Engineer: The binder covers a surface of helices, exposed strand edges and loops on an AMP-binding protein from Vibrio.

The target sequence, possibly a single domain, is FTSGSKGAPKAVVHTHRQHLASAEGLLCEFTFHQQDTWLLSLPLYHVSGLAIVYRWLFVGATLKIGTGRMADDIFAVSHASLVATQLKRLLDDDVELSLTHVLLGGSHVAHELAVRATEKGIETWLGYGMTEAASTVTAKQINDVSNAGHLLQNRKIKLVDERIYIGGQTLASGYFHQGQVTAFVDEDGWFDSKDLGTWQGDELKIIGRADNQFISGG

The starting design, a 66-residue minibinder, is MEEYKISKEEAKKVIKNLKKKDDEIKNNPKLKDKGLFIVIEDDIKILIDPNKEIKSIKSLLKYLFK

Backbone model:
């Protein structure tokens, strides 16, 4: 789940350590064990797809490569990264599932979908993140409170006039453009996400963007 | 059906080697502009360096296990 900026295409440069820090922080709370299987059905060229590979390495588990037929691909997997419509279809069709954990991407996820998943023994989680931070920055198990969840380990957040700044170990080394890698953090190590947010307790609520773009459904 | 199982012990060895690759890049001025590149708005490339493209999971896994 990522609120992207519009503009010129960017190449984001990460080290393996930055991706591993991202995997570690998520997996402190979104559990994934050696006996489990995570389905890779997202395009590898998205940070969300690449993140699954690093989570698999971090745990020492099973990675299943999807063929594009979700009903076949989902067979005997415990973990998947899906959008809400994919999960809804699996539940509507009463497919036999081995799923225990689903990381949901996309815009708003109806609480009712999460309740249906729970009746089948499936934990559903959402999050907020971006390519520059090696996927997810905040996350939570979906409940009836509409926000982006709490900060994951290995990341930092500060709000300055509601603008979200991100720090920590998952931030990329920089942007690659015309043969050069240019850092995007300030002198204190903060990345300006251009997203706007407020705290609801220890959970982040995304309320918009500071540039000429809008986040729908916020 | 393509499934890739990796033991915790083997995974730790792979991770150690990946960290060594990070260090090699950091410590060599000729490699400072290398790493994993992800282009945000195009059909996507995972690049180990600007001139070498990885387009498949199979190729990525070969790189990771090298």
């Amino acid at each position: 789940f990522t609120s992207g900026s519009k503009g010129a295409p960017k190449a984001v440069v990460h080290t393996h350590r930055q991706h591993l820090a991202s995997a570690e922080g998520l997996l402190c709370e979104f559990t994934f064990h050696q006996q489990d299987t995570w389905l890779l059905s997202l395009p590898l060229y998205h940070v969300s797809g690449l993140a699954i590979v690093y989570r698999w390495l971090f745990v020492g588990a099973t990675l299943k490569i999807g063929t594009g037929r979700m009903a076949d691909d989902i067979f005997a997997v415990s973990h998947a990264s899906l959008v809400a419509t994919q999960l809804k279809r699996l539940l509507d069709d009463d497919v036999e599932l081995s799923l225990t954990h689903v990381l949901l991407g996309g815009s708003h996820v109806a609480h009712e979908l999460a309740v249906r998943a729970t009746e089948k023994g499936i934990e559903t989680w959402l999050g907020y993140g971006m390519t520059e931070a090696a996927s997810t920055v905040t996350a939570k198990q979906i409940n009836d409170v509409s926000n982006a969840g709490h900060l994951l380990q290995n990341r930092k957040i500060k709000l300055v006039d509601e603008r979200i700044y991100i720090g920590g170990q998952t931030l990329a080394s920089g942007y690659f453009h015309q043969g050069q890698v240019t850092a995007f953090v300030d002198e204190d190590g903060w990345f300006d996400s251009k997203d706007l947010g407020t705290w609801q307790g220890d959970e982040l609520k995304i309320i918009g963007r500071a540039d000429n773009q809008f986040i729908s459904g916020g | 059906m393509e499934e890739y199982k990796i033991s915790k012990e083997e995974a730790k060895k792979v991770i150690k080697n990946l960290k060594k690759k990070d260090d090699e890049i950091k410590n060599n001025p000729k490699l400072k502009d290398k790493g994993l590149f992800i282009v945000i708005e195009d059909d996507i490339k995972i690049l180990i360096d600007p001139n070498k493209e990885i387009k498949s999971i199979k190729s990525l896994l070969k790189y990771l296990f090298k």

How do they meet?

Analyst: Every structure and outcome here is computed, and nothing is measured. The binder's first strand pairs with target Leu63 and Ile65, and its second runs along target Lys10 to His14. Its helices cover hydrophobic residues such as target Trp56 and Leu57, with a polar patch at target His16 and Arg17.

Engineer: The first step edits the binder with Phe37→Val, Glu41→Asp and Asp42→Pro. Phe37, on the second strand, rests against target Ala11, Val13 and Phe176, while the two loop acids graze target Pro9. What happens?

Analyst: The variant scores level with the start, which remains the running best. Val37 keeps only target Phe176, and Pro42 has no stable contact, so the lost packing seems dispensable.

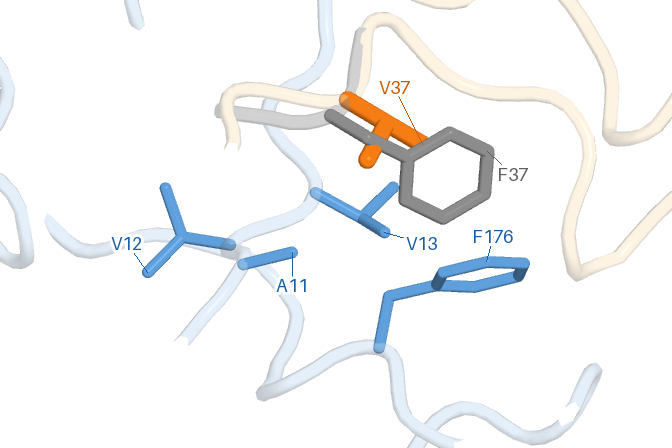
Phe37→Val near target Ala11, Val13 and Phe176, with the old side chain gray, the new one orange and target residues blue. Throughout, dashed lines are the polar contacts of just the one model drawn; the text follows the consensus of the predictions, so the two can differ.

Engineer: What about Glu3→Tyr, Lys8→Ala and Leu36→His? Glu3 lies on target Thr62 and Lys64, and Lys8 touches target Gln34 and bonds to the Phe58 backbone. Leu36 pairs with target His14 and packs against His16 and Tyr54.

Analyst: The set is computed to be neutral. Tyr3 adds a hydrogen bond to target Lys64, while Ala8 and His36 lose theirs. Gains and losses may cancel.

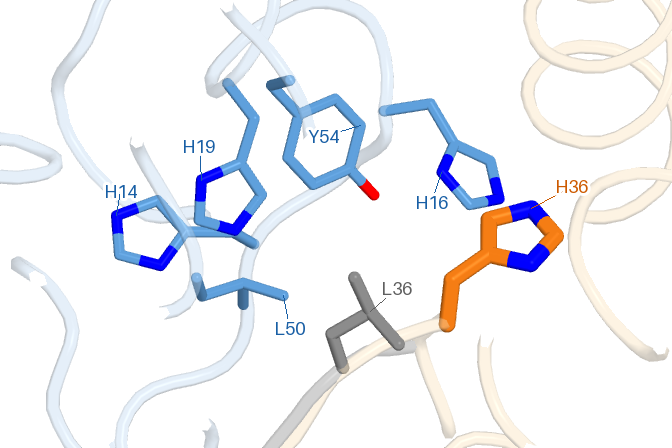
Leu36→His beside target His14, His16 and Tyr54.

Engineer: Next come Lys19→Arg, Phe37→Trp and Ile46→Val. Lys19, in the first helix, contacts target Arg17, Phe37 covers target Ala11, Val13 and Phe176, and Ile46, on the third strand, meets target Leu44.

Analyst: Again the ranking holds. Arg19 keeps the backbone hydrogen bond to target Arg17 despite their like charges, Trp37 hardly reaches the target, and Val46 shifts to target Tyr45. Position 37 appears undemanding in this arrangement.

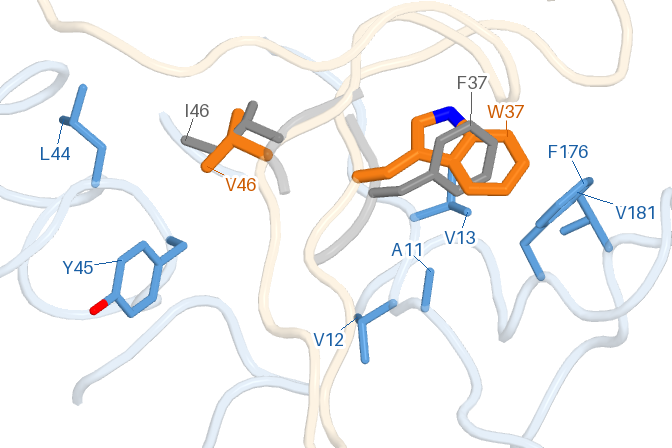
Phe37→Trp and Ile46→Val with target Val13, Leu44, Tyr45 and Phe176.

Engineer: And Tyr4→Ser with Ser7→Leu? Tyr4 pairs with target Leu63, bonds to Trp56 and packs against Trp56 and Ile65. Ser7 only brushes target Gly60.

Analyst: That scores far below the start, with no reliable binding pose. Serine cannot fill the space of an aromatic ring, so losing Tyr4 is the likelier cause, though the edits are not separated.

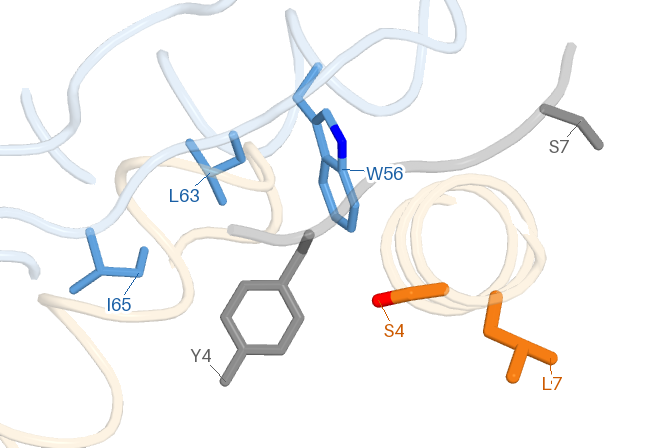
Tyr4→Ser and Ser7→Leu laid onto the earlier pose, with target Trp56, Leu63 and Ile65.

Engineer: Take Met1→Phe, Phe37→His and Ile40→Trp. Met1 touches target Lys64, Phe37 has its hydrophobic patch around target Val13, and Ile40 pairs with target Lys10 and leans on Val12.

Analyst: No real change is computed. Phe1 stays on target Lys64, and His37 keeps target Val13 and Phe176. Trp40 trades its backbone bond for packing against target Pro9 and Thr131, perhaps an even exchange.

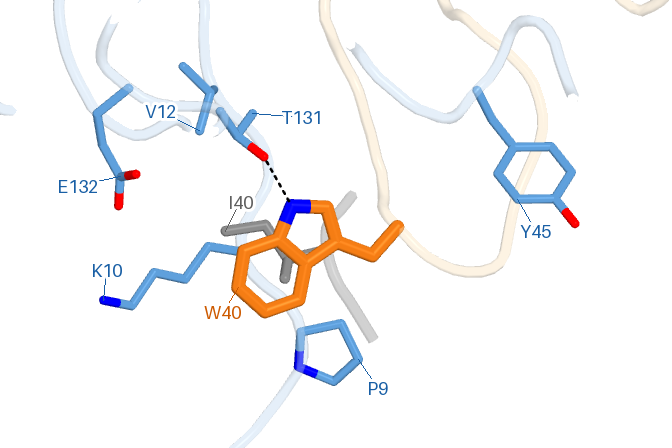
Ile40→Trp among target Pro9, Lys10, Val12 and Thr131.

Engineer: How do Val39→Leu and Ile44→Lys fare? Val39, on the second strand, skims target Pro9 to Ala11, and Ile44 sits against target Tyr45.

Analyst: The pair is computed to be favorable and becomes the running best. Leu39 pairs with the backbone of target Val12 and packs against Tyr45 and Val47, while Lys44 still touches target Tyr45. Binder Phe37 takes over the bond to target His14 from Leu36. The strand seems to slip by one residue, turning the longer leucine toward a hydrophobic patch, but neither edit is tested alone.

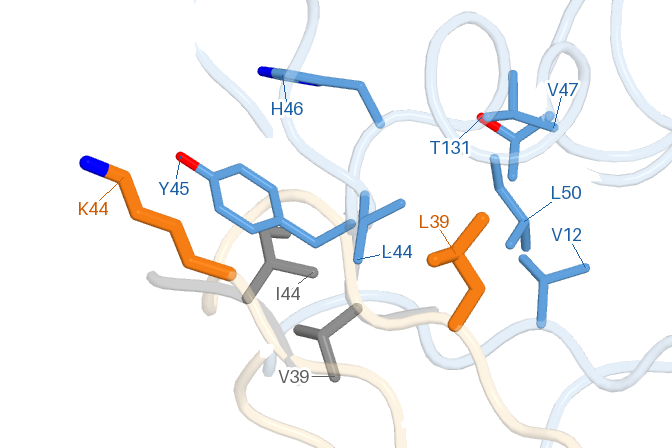
Val39→Leu and Ile44→Lys, with the old binder laid onto the new pose, near target Val12, Tyr45 and Val47.

Engineer: On that design come Asp22→Glu, Phe37→Ile and Leu60→Tyr. Asp22 touches target Thr15 and bonds to the His16 and Arg17 backbone. Phe37 now packs against target His16, His19, Leu50 and Tyr54. Leu60, in the second helix, meets target Leu44 and Val53.

Analyst: This scores above the running best and replaces it. Glu22 keeps the backbone bonds and restores a salt bridge to target Arg17 that Asp22 made at the start. Ile37 keeps the pairing with target His14, and Tyr60 packs against target Leu44, Leu50 and Tyr54, hydrogen bonding to Tyr54. Plausibly its ring fills space that Phe37 vacates, though the credit belongs to the set.

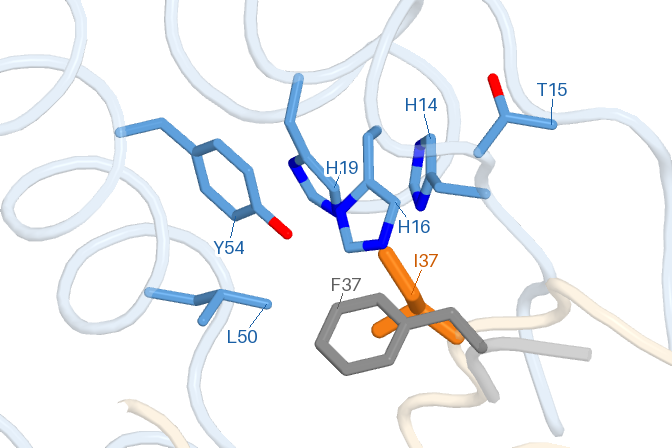
Phe37→Ile beside target His14, Thr15, His16 and Tyr54.

Engineer: Now Ile6→Glu, Ile37→Thr and Asp42→Ile. Ile6 pairs with target Ala61 and packs against Trp56 and Gly60, Ile37 lies along target His14 to His16, and Asp42 touches target Pro9.

Analyst: They are computed to be strongly unfavorable, and no dependable pose emerges. A charge against target Trp56 is probably costly, and a more polar residue at 37 may add to that.

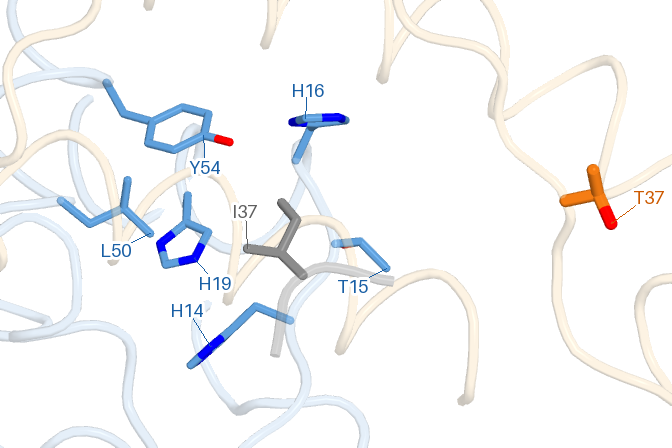
Ile37→Thr laid onto the earlier pose, near target His14, Thr15 and His16.

Engineer: What of Glu2→Ile, Ser7→Thr and Lys8→Gly? Glu2 pairs with and packs against target Ile65, Ser7 grazes target Gly60, and Lys8 rests on target Gln34.

Analyst: The result is on a par with the running best. Ile2 keeps both interactions, as suits a position that may work mainly through its backbone. Thr7 and Gly8 make only glancing contact.

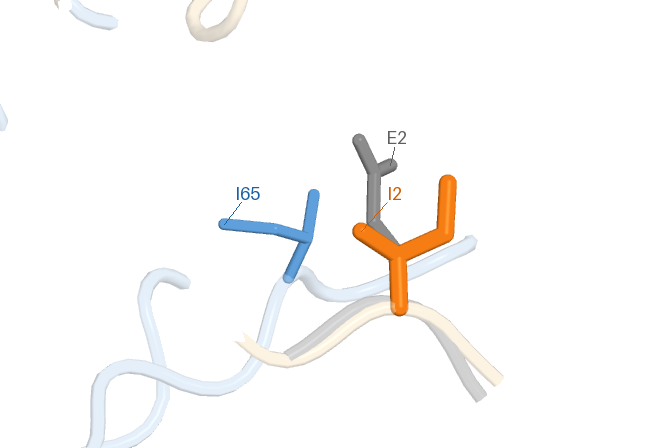
Glu2→Ile next to target Ile65.

Engineer: Consider Ile6→Trp and Tyr60→Leu. Ile6 sits against target Trp56 and Gly60, while Tyr60 covers target Leu44, Leu50 and Tyr54.

Analyst: The variant falls far below the running best, without a trustworthy pose. Leucine cannot make the tyrosine's hydrogen bond, yet earlier designs dock with Leu60. That casts suspicion on Trp6, which may be too bulky, although Leu60 could also pair poorly with the smaller Ile37.

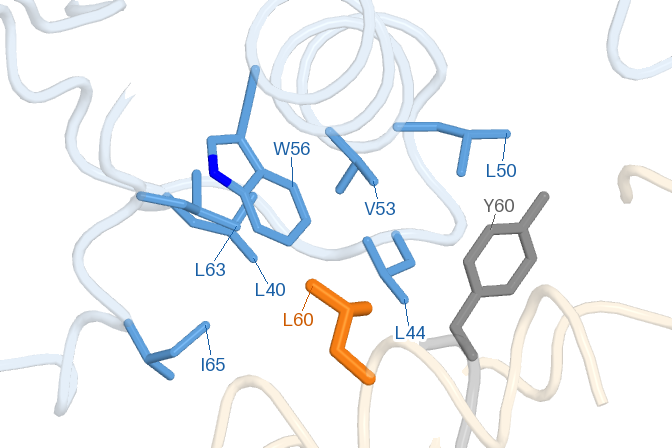
Tyr60→Leu among target Leu44, Leu50, Val53 and Trp56.

Engineer: Then Lys19→Ile, Glu22→Asp and Ile37→Asp? Lys19 contacts target Arg17, Glu22 forms a salt bridge with it, and Ile37 pairs with target His14 and packs against Thr15 and His16.

Analyst: This step is computed to be unfavorable. Ile19 packs against target Arg17 and Leu20 without the backbone bond, Asp22 lacks the salt bridge, and Asp37 loses the strand pairing. Aspartate's short reach and poor fit to strands could explain the drop.

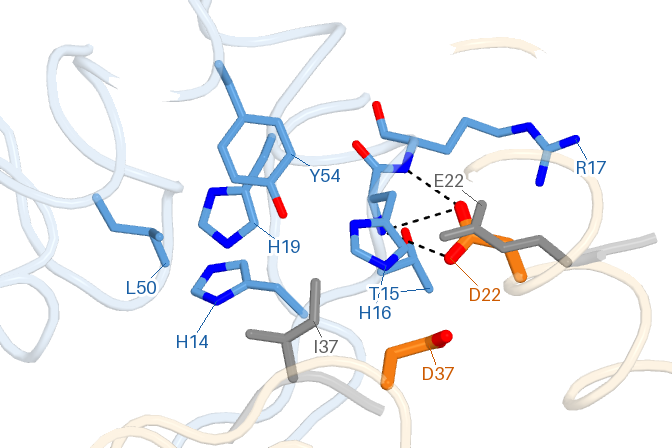
Ile37→Asp and Glu22→Asp near target His14, His16 and Arg17.

Engineer: How about Glu2→His with Ile46→Tyr? Glu2 lies along target Ile65, and Ile46 packs against target Leu44 and Tyr45.

Analyst: It scores far below the running best. Both new residues keep the old contacts, and although binder Leu64 leaves target Tyr54, the contacts do not explain so large a fall. Crowding by Tyr46 is one possibility.

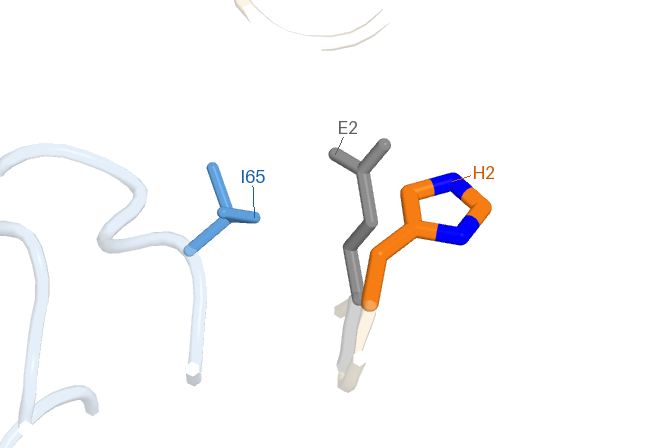
Glu2→His next to target Ile65.

Engineer: Another step brings Glu2→Trp, Glu41→Tyr and Asp43→Arg. Glu2 pairs with target Ile65, Glu41 touches target His46 and bonds to Thr131 and the Val47 backbone, and Asp43 meets target Pro9.

Analyst: The effect is computed to be about neutral. Trp2 and Arg43 keep their partners, while Tyr41 swaps the hydrogen bonds for packing against target Tyr45 and His46. Position 2 accepts even tryptophan, which makes Tyr46 more suspect in the previous step.

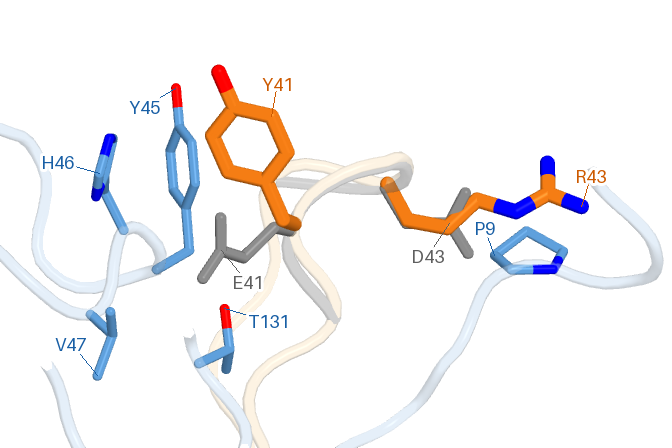
Glu41→Tyr and Asp43→Arg with target Pro9, Tyr45, His46 and Thr131.

Engineer: And Lys19→Gly, Asp43→Asn and Pro50→Ser? They touch target Arg17, Pro9 and Phe176, respectively.

Analyst: These score about even with the running best. Gly19 retains the backbone bond to target Arg17, suggesting the lysine side chain adds little. Asn43 and Ser50 keep their contacts.

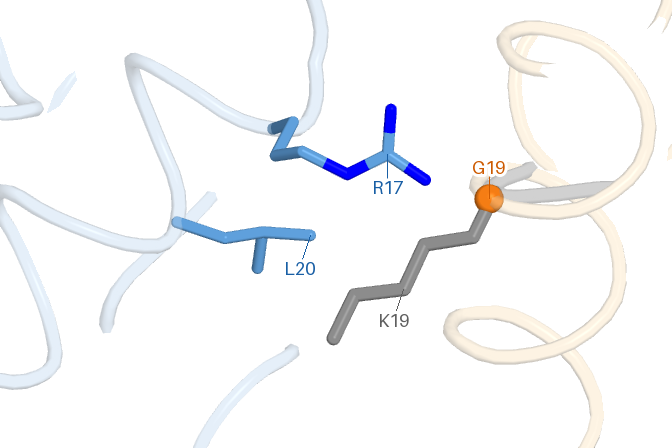
Lys19→Gly near target Arg17 and Leu20.

Engineer: What follows from Glu3→Asn, Ala11→Val and Leu18→Val? Glu3 lies on target Thr62 and Lys64. In the first helix, Ala11 meets target Leu57 and Leu18 meets target His16.

Analyst: A strongly unfavorable change is computed. All three keep their partners, but binder Glu2, Ile15 and Leu39 lose packing against target Ile65, Leu57 and Thr131, respectively. Valine suits helices poorly and is bulkier than alanine, so the helix may sit less snugly.

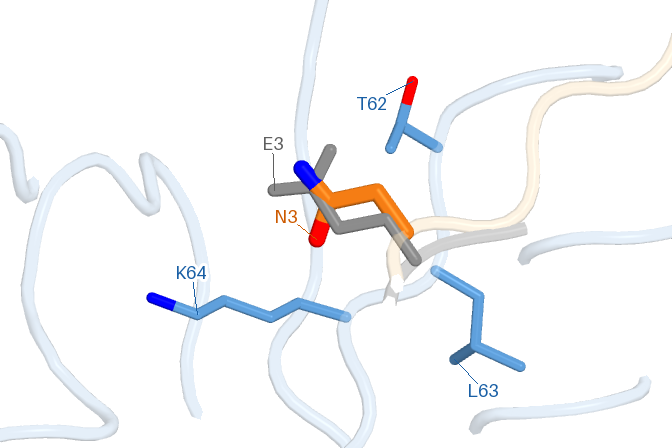
Glu3→Asn beside target Thr62, Leu63 and Lys64.

Engineer: And Glu22→Pro with Asp33→His? Glu22 engages target Thr15, His16 and Arg17, while Asp33, in a loop, just grazes target Gly179.

Analyst: The pair scores below the running best. Neither new residue holds a stable contact. Proline removes the hydrogen bonds and salt bridge and may distort the helix, making it the likelier cause.

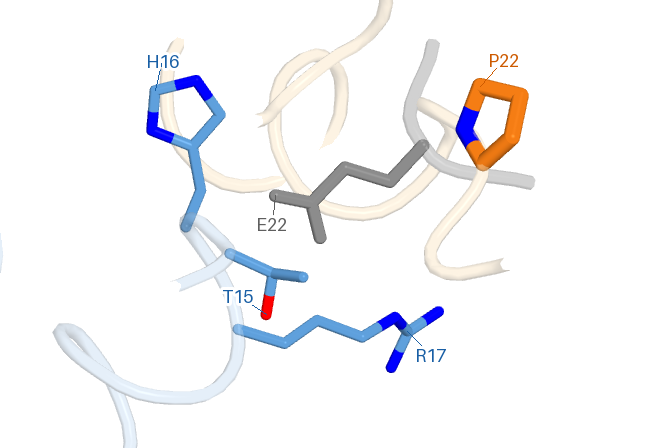
Glu22→Pro near target Thr15, His16 and Arg17.

Engineer: Which design comes out on top?

Analyst: The one carrying Asp22→Glu, Phe37→Ile, Val39→Leu, Ile44→Lys and Leu60→Tyr. It scores far above the start, with a confidently predicted interface.

Its sequence is MEEYKISKEEAKKVIKNLKKKEDEIKNNPKLKDKGLIILIEDDKKILIDPNKEIKSIKSYLKYLFK

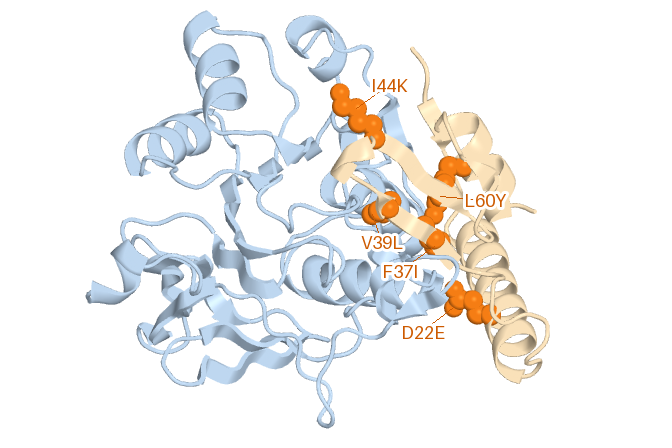
The final complex, with the target pale blue, the binder pale orange and side chains that differ from the start as orange spheres.

Engineer: So what does this target want from a binder?

Analyst: The predictions favor backbone pairing along both exposed strand edges, supported by hydrophobic side chains of suitable size. On one side, binder Tyr4 and Ile6 cover target Trp56. On the other, binder Ile37 and Leu39 pair with target His14 and Val12, with the leucine reaching Tyr45 and Val47. The predictions also favor a tyrosine at binder position 60 against target Leu50 and Tyr54, and a glutamate at 22 that reaches target Arg17.

Binder positions 2, 8, 19 and 43 appear more forgiving. The edits to avoid, each seen only alongside others, are a small residue at 4, charge or bulk at 6, valines at 11 and 18, proline at 22, threonine or aspartate at 37 in the shifted strand, and tyrosine at 46.